Side-chain changes in a minibinder against a cyanobacterial NAD(P)H-binding protein

The starting design, a 64-residue minibinder, laid its first strand alongside a strand of the target, an NAD(P)H-binding protein from Cyanophyceae, and rested a helix on either side. All structures and binding effects here were computed, not measured, and may be mistaken.

Target sequence: MNRESYIFVAGASRGVGREVVKCLRNQQINVKALLRTPDTQPELEGMGVQVVRGDALDIIAVEQAILGPEPISAVISTIGGLPKDGERADYLGNKNLIDAALKAGVEKFILVSSIGSGESVVALP

Starting binder: SRRFIAVRVEPDGEIVIRVFDDDAEALLAEARESAESGEPPDDLGPMSEELRRRVVDAVLELLR

Computed backbone of the complex, before any changes:
């Protein structure tokens, strides 16, 4: 019985993740968000989002965020890395989130991803 | 059972949803494939406003 359960969102600062958070809060659904930087924190907190500061690449921060006192019913990840941060940055962040969700017994995990066009593969002279 | 769900946006804008019951390793494989595609799935990508709305709607439906 999860009367006080939370939806946990990684990647909430913009794009798909931010719009998901806005919609959930408009429906009065409890939201906890992992934010790496402070830029959007006042906006999210103004909507009633519980913000946890941390980097998804930091397994300790992720575990502390997901295994906190609030029961988490679902995790939504929309995180991604720019190539300049390392070829597997978003994979490693998503792995940490999935591992923590498993440890916490979270029932549902939604990963938003995309497949590139393959432009770098087919550009041969 | 636990549901691991991939919401994947294809290059042509198609949204593909895959559900992996109790199979976190399958979802990790999805995450690895996305990371190796060379294009970030993040909000700074070239995703149109209409496509973003459709992705958001799909995620919200999966939470119901």
């Amino acid at each position: 019985m999860n009367r006080e359960s939370y939806i946990f969102v990684a990647g909430a600062s913009r794009g798909v993740g931010r719009e998901v958070v806005k919609c959930l809060r408009n429906q009065q659904i409890n939201v906890k968000a992992l934010l790496r930087t402070p830029d959007t924190q006042p906006e999210l907190e103004g909507m009633g989002v519980q913000v946890v500061r941390g980097d998804a690449l930091d397994i300790i921060a992720v575990e502390q965020a997901i295994l906190g006192p609030e029961p988490i019913s679902a995790v939504i990840s929309t995180i991604g890395g720019l190539p300049k941060d390392g070829e597997r940055a978003d994979y490693l962040g998503n792995k940490n989130l999935i591992d923590a969700a498993l440890k916490a017994g979270v029932e549902k995990f939604i990963l938003v991803s995309s497949i590139g066009s393959g432009e770098s593969v087919v550009a041969l002279p | 059972s636990r549901r691991f769900i991939a919401v994947r946006v294809e290059p042509d804008g198609e949204i593909v949803i895959r559900v992996f019951d109790d199979d976190a390793e399958a979802l990790l494989a999805e995450a690895r494939e996305s990371a190796e595609s060379g294009e970030p799935p993040d909000d700074l990508g070239p995703m149109s406003e209409e496509l973003r709305r459709r992705v958001v709607d799909a995620v919200l439906e999966l939470l119901r």

Binder R3, I5, V7 and V9 made backbone hydrogen bonds along the target from E107 to I115. The binder's first helix covered target Y91, K95 and I98, and its second lay against target V16, V20 and L24. Each mutant changed the best design so far and was compared with it.

The first mutant, F4S/A31L/E33P/V56F, had a far lower predicted affinity. It found no reliable pose, so any explanation is inference. Serine removed the ring that had lain against target L102 and F109, proline may have disrupted the first helix, and phenylalanine may have crowded target V16, E19 and V20.

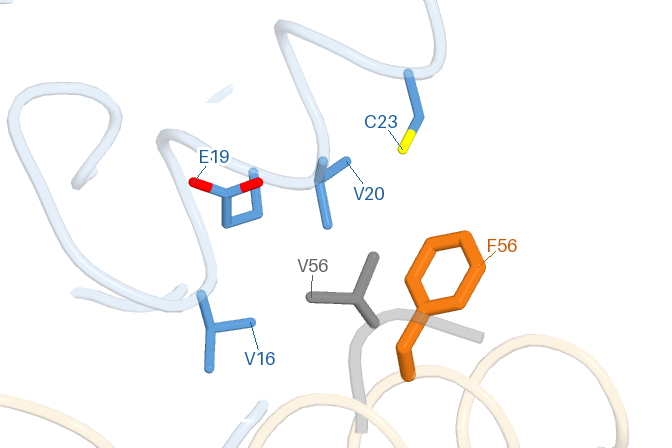
V56F laid onto the earlier pose near target V16, E19, V20 and C23, with the old side chain gray, the new one orange and target residues blue. These views use one predicted model apiece and draw its polar contacts as dashes; the discussion ignores those that don't recur across predictions.

V7A/R8Y/A35R/L60Y came out far behind in the prediction. Alanine kept the strand's hydrogen bonds but no longer reached target V112, and Y8 traded target I115 for S113. Binder R35 gained a salt bridge to target D90, yet the pose shifted and hydrogen bonds to target S114 and G116 disappeared.

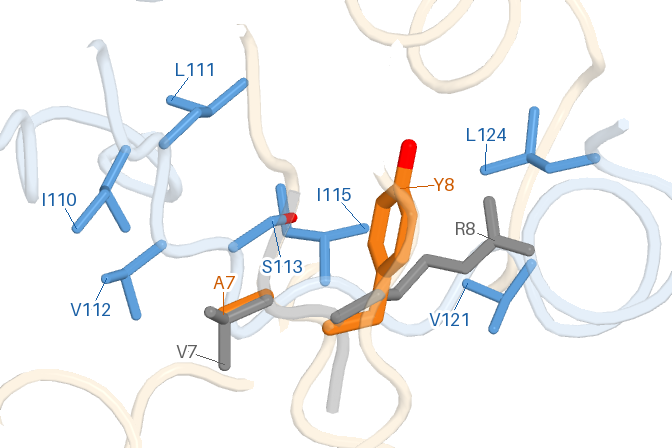
V7A and R8Y beside the target stretch from I110 to I115.

With A6F/E10D/R32A/L62F, predicted affinity was much lower. The new F6 packed against target L111 and S113, but A32 lacked arginine's hydrogen bond to target Y91, and the bonds to target S114 and G116 were lost. Moving a positive charge away from target R88 was apparently not enough to compensate.

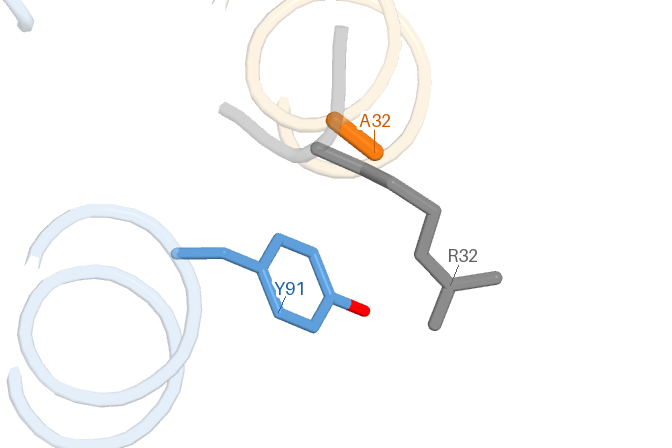
R32A next to target Y91.

R3H/V7N/L27T/R52L fell far behind in the prediction, with no dependable placement on the target. Binder V7 had touched target V112, and L27 had sat among target I98, F109 and L111. Polar replacements probably suited these nonpolar surroundings poorly.

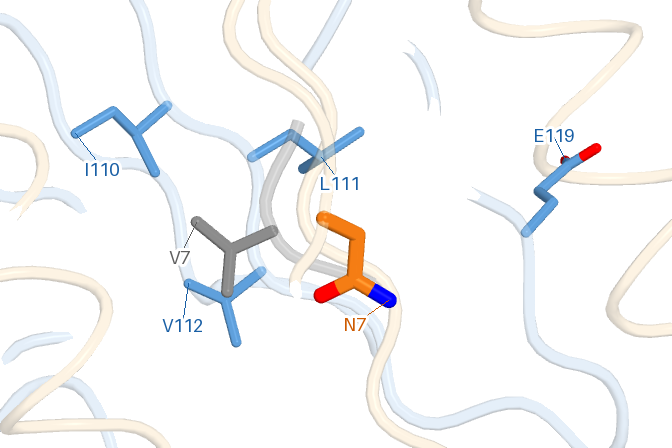
V7N near target I110, L111 and V112.

Predicted affinity was lower for R52M/V56I/L60F/L62F. Binder M52 and F60 kept their predecessors' partners, but I56 held only target E19, losing V16 and V20. Binder V59 and L63 also lost contacts, suggesting that the bulkier second helix sat less snugly.

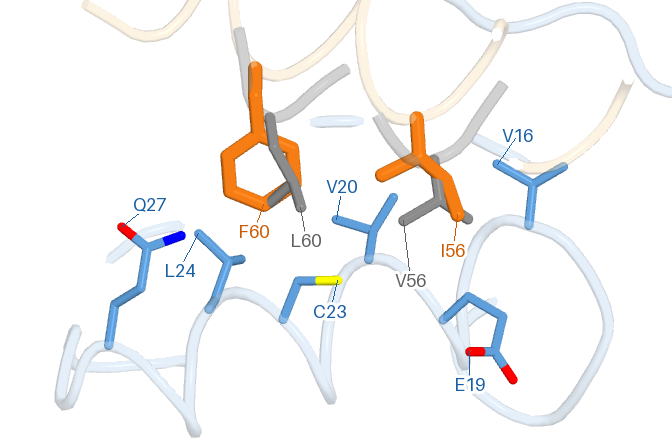
L60F and V56I facing target V16, E19, V20, C23 and L24.

R2M/A6L/R52P/V59P came out behind in the prediction. Methionine spread over target A101, L102 and V106 through F109, though without arginine's hydrogen bond. Binder P52 left target G15 and V16, P59 lost target V20 and I110, and the pose moved. Proline cannot donate a backbone hydrogen bond, so the second helix may have been distorted.

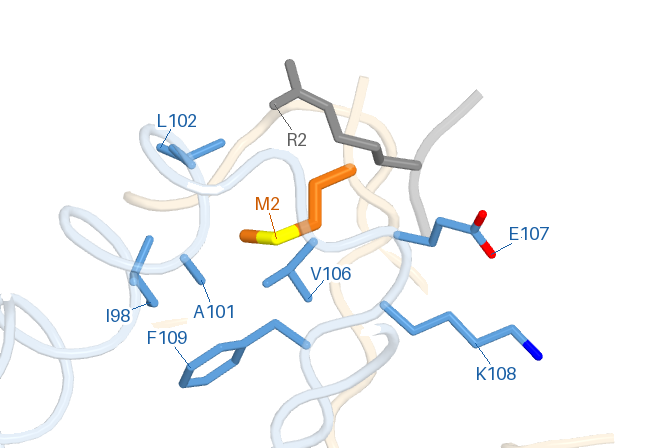
R2M among target A101, L102 and V106 through F109.

For V9L/E10S/A31E/L62F, predicted affinity was far lower. Leucine preserved the contacts of binder V9, and S10 remained marginal. Binder E31 left target Y91 for L111 and a hydrogen bond to S113. Burying a carboxylate there may have cost more than the bond returned.

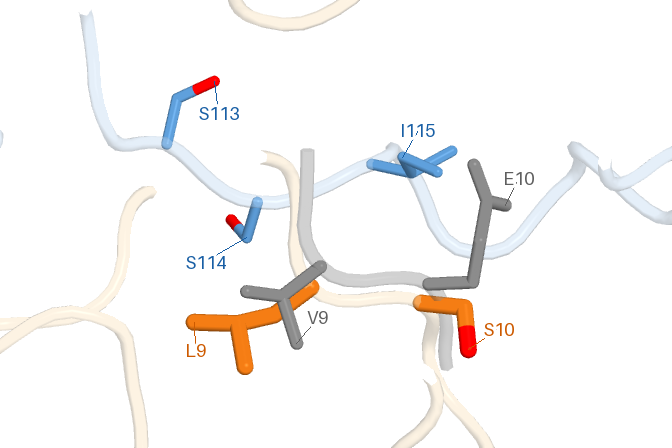
V9L and E10S beside target S113, S114 and I115.

V7T/V9N/P41F/V59Y finished far behind in the prediction. No trustworthy pose emerged. The strand valines that had touched target V112 and S114 became polar, while tyrosine may have been too large for binder V59's place among target V20, I76 and I110.

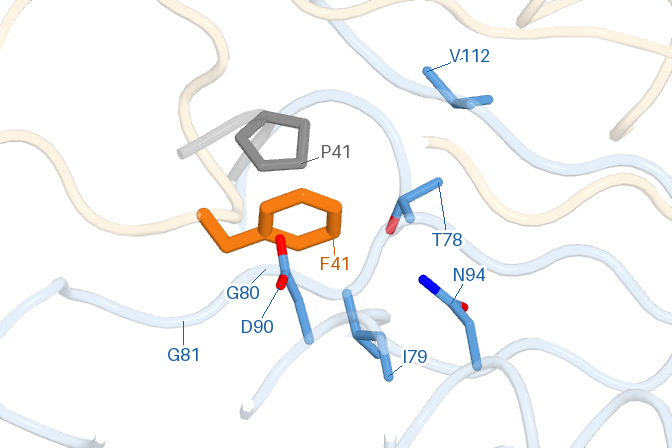
P41F overlaid on the earlier pose near target T78 through G81, D90, N94 and V112.

R2T/S34A/E39P/P41V had a higher predicted affinity and became the best design so far. Where arginine had bonded to the backbone of target L102, threonine bonded to that of V106 and packed on V106 and K108. Binder P39 met target P83 and may have stiffened its own loop. Binder A34 gave up a hydrogen bond to target S114, and V41 had no lasting contact in this model. No single change could be credited, and all were carried forward.

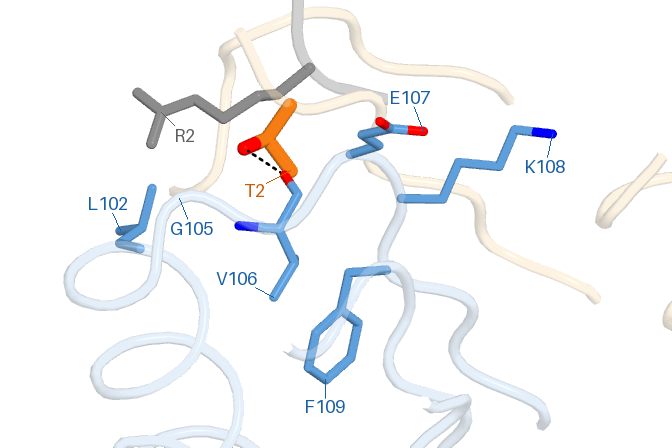
R2T near target L102 and G105 through F109.

Predicted affinity was much lower with V9H/L27E/A34L/A35R. Binder H9 added a hydrogen bond to target S114, and R35 paired with target D90. However, E27 only grazed target L111, abandoning I98 and F109, and the pose shifted. A charge was probably a poor substitute for leucine on that hydrophobic patch.

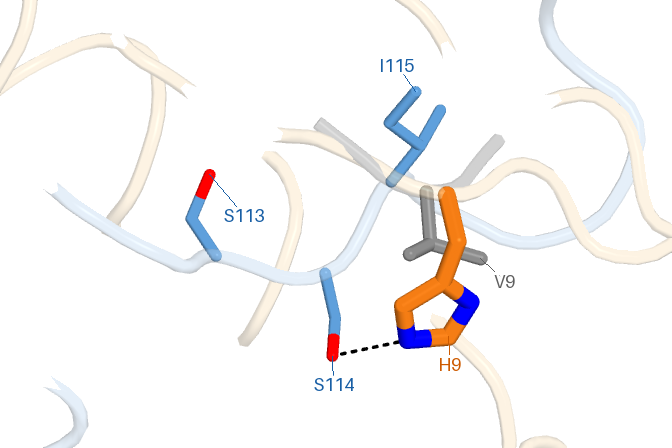
V9H beside target S113, S114 and I115.

L28R/V55I/E61R/R64Q came out ahead in the prediction, and these changes were kept. Binder R28 retained leucine's packing on target K95 and I98 and added a salt bridge to D99. Arginine's long stem and charged tip plausibly suited this boundary between nonpolar and acidic surface, though the change was never tested alone. Binder I55 still touched target V16, R61 made no persistent contact, and Q64 lost a backbone hydrogen bond to target K108.

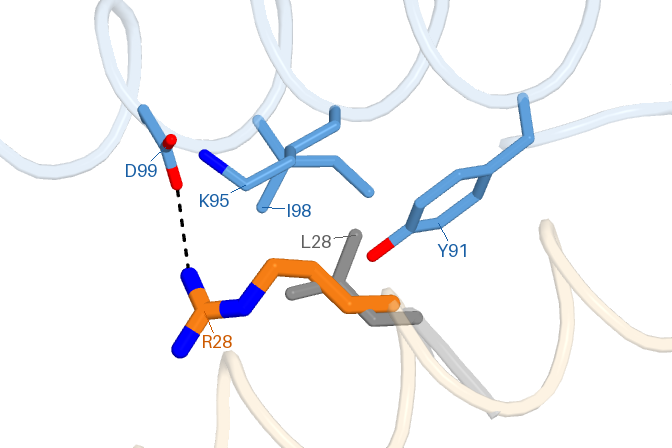
L28R with target Y91, K95, I98 and D99.

A6E/G13S/L27A/E36F gave a lower predicted affinity. Binder E6 gained a hydrogen bond to target S113, but A27 lost target F109 and L111 and scarcely reached I98. Binder F36 replaced a salt bridge to target R88 with packing alone. Either loss could have outweighed the new bond.

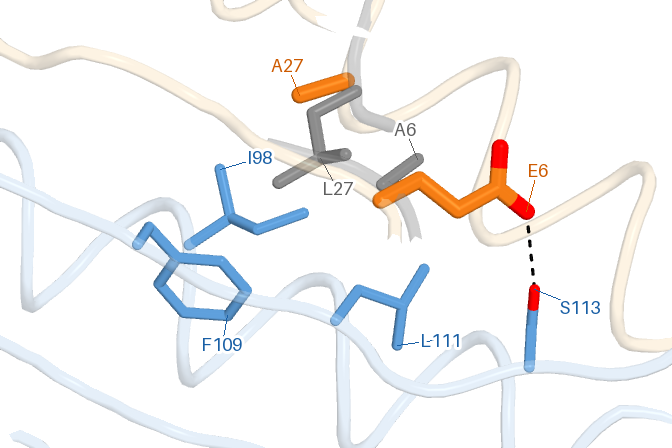
L27A and A6E near target I98, F109, L111 and S113.

The prediction put R8T/A31V/R54K/I55Y far behind. Binder T8 left target S114 and I115 for S113, V31 added target N94, and Y55 reached target V112 and S113. The pose shifted, and binder V9 lost its backbone bonds to target S113 and I115. The added bulk may have pried that end of the strand away.

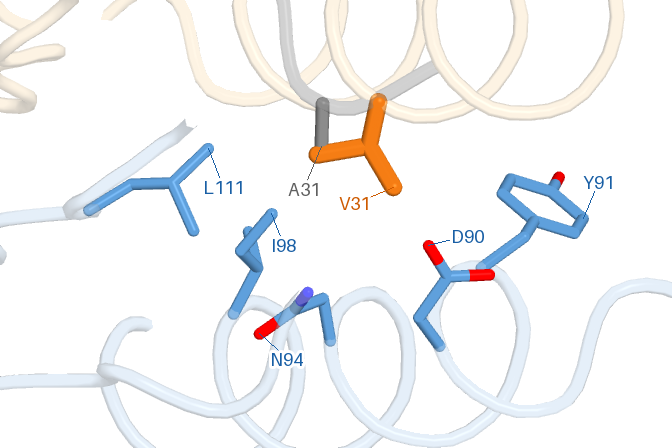
A31V among target D90, Y91, N94, I98 and L111.

T2L/P39M/V41L/L60F showed a far lower predicted affinity. Leucine could not make threonine's hydrogen bond to target V106, and M39 lost the contact that proline by then made with target G118. Binder L41 and F60 both widened their packing, so the contacts did not fully explain the size of the drop.

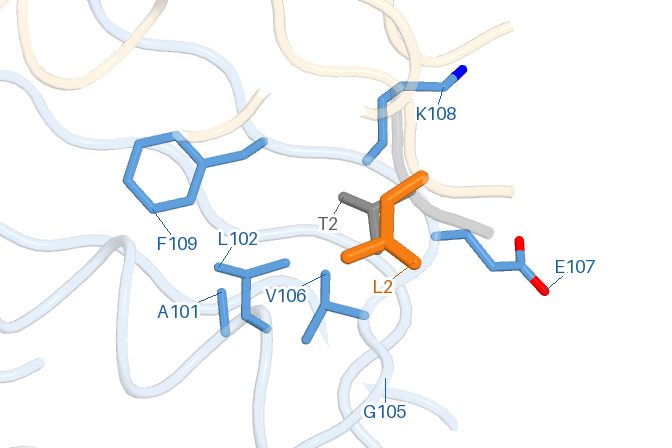
T2L near target A101, L102 and G105 through F109.

R8K/P11M/G45E/L62V left predicted affinity about the same and was not kept. Binder K8 held target I115 but lost S114, M11 only brushed target I115 through S117, and E45 made no stable contact. Binder V62 kept its backbone bond to target K108 and added I110. Small gains and losses may have cancelled.

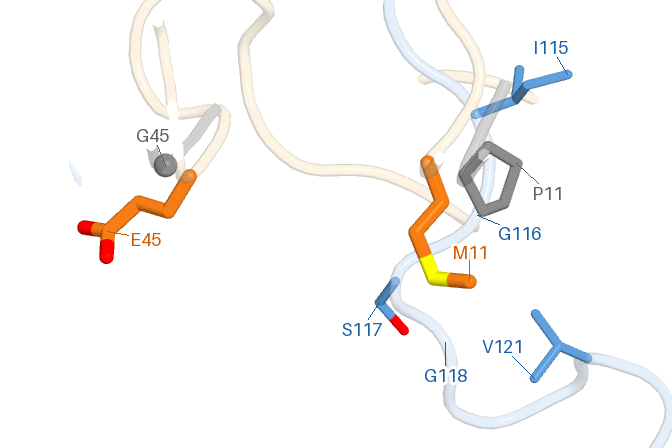
P11M and G45E near target I115 through G118 and V121.

T2R/R28L/A31V/A34S, which restored three starting residues, landed far behind in the prediction. Binder R2 lacked the hydrogen bond to target V106, and the salt bridge to target D99 vanished. In a shifted pose, binder L28, V31 and S34 all lacked steady contacts. Valine at 31 may have helped displace the helix, so the reversions alone could not be blamed.

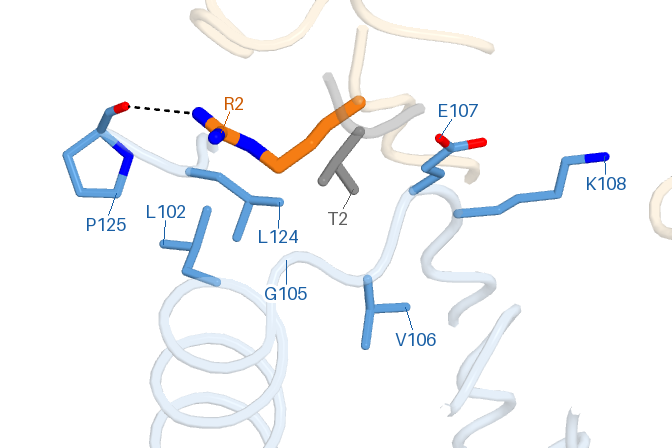
T2R near target L102 and G105 through K108.

With P11F/G13F/R52T/L60V, predicted affinity was lower. Binder F11 added backbone bonding to target I115, and T52 added target E19, while F13 found no regular partner. The shorter V60 lost target L24, and binder V56 lost target V16, hinting at a looser second helix.

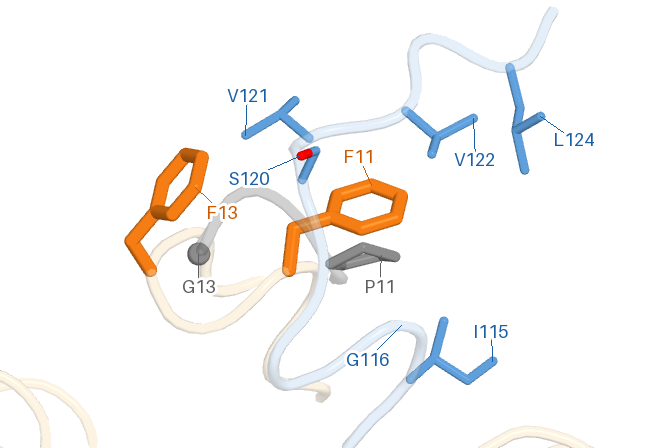
P11F and G13F near target I115, G116, S120, V121, V122 and L124.

The best design overall carried R2T/L28R/S34A/E39P/P41V/V55I/E61R/R64Q. Its predicted affinity was higher than the starting design's, and its interface was modelled with confidence.

Final binder: STRFIAVRVEPDGEIVIRVFDDDAEALRAEAREAAESGPPVDDLGPMSEELRRRIVDAVLRLLQ

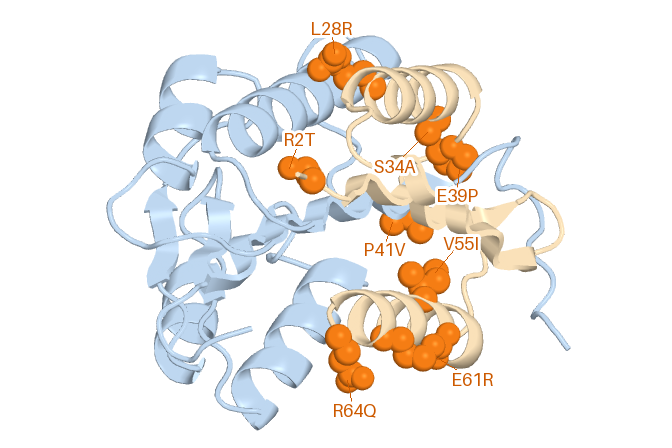
The whole final complex, with the target pale blue, the binder pale orange and side chains that differ from the start as orange spheres.

Because changes always came in groups, preferences at single positions remain inferences. The predictions favor a binder strand paired with target E107 through I115, with F4 against target L102 and F109, valines at 7 and 9, and a small hydrogen-bonding threonine at 2. In the binder's first helix, they favor leucine at 27 for target I98, F109 and L111, alanine at 31 against target Y91, and arginine at 28 and glutamate at 36 opposite target D99 and R88. In the second, they favor aliphatic I55, V56, V59, L60 and L63 over target V16, V20, L24, I76 and I110.

The predictions argue against polar residues at binder positions 7, 9 and 27, anything larger than alanine at 31, aromatic rings on the second helix's contact face, and prolines within the helices. Added contacts were no guarantee of higher predicted affinity when the strand pairing or hydrophobic packing gave way.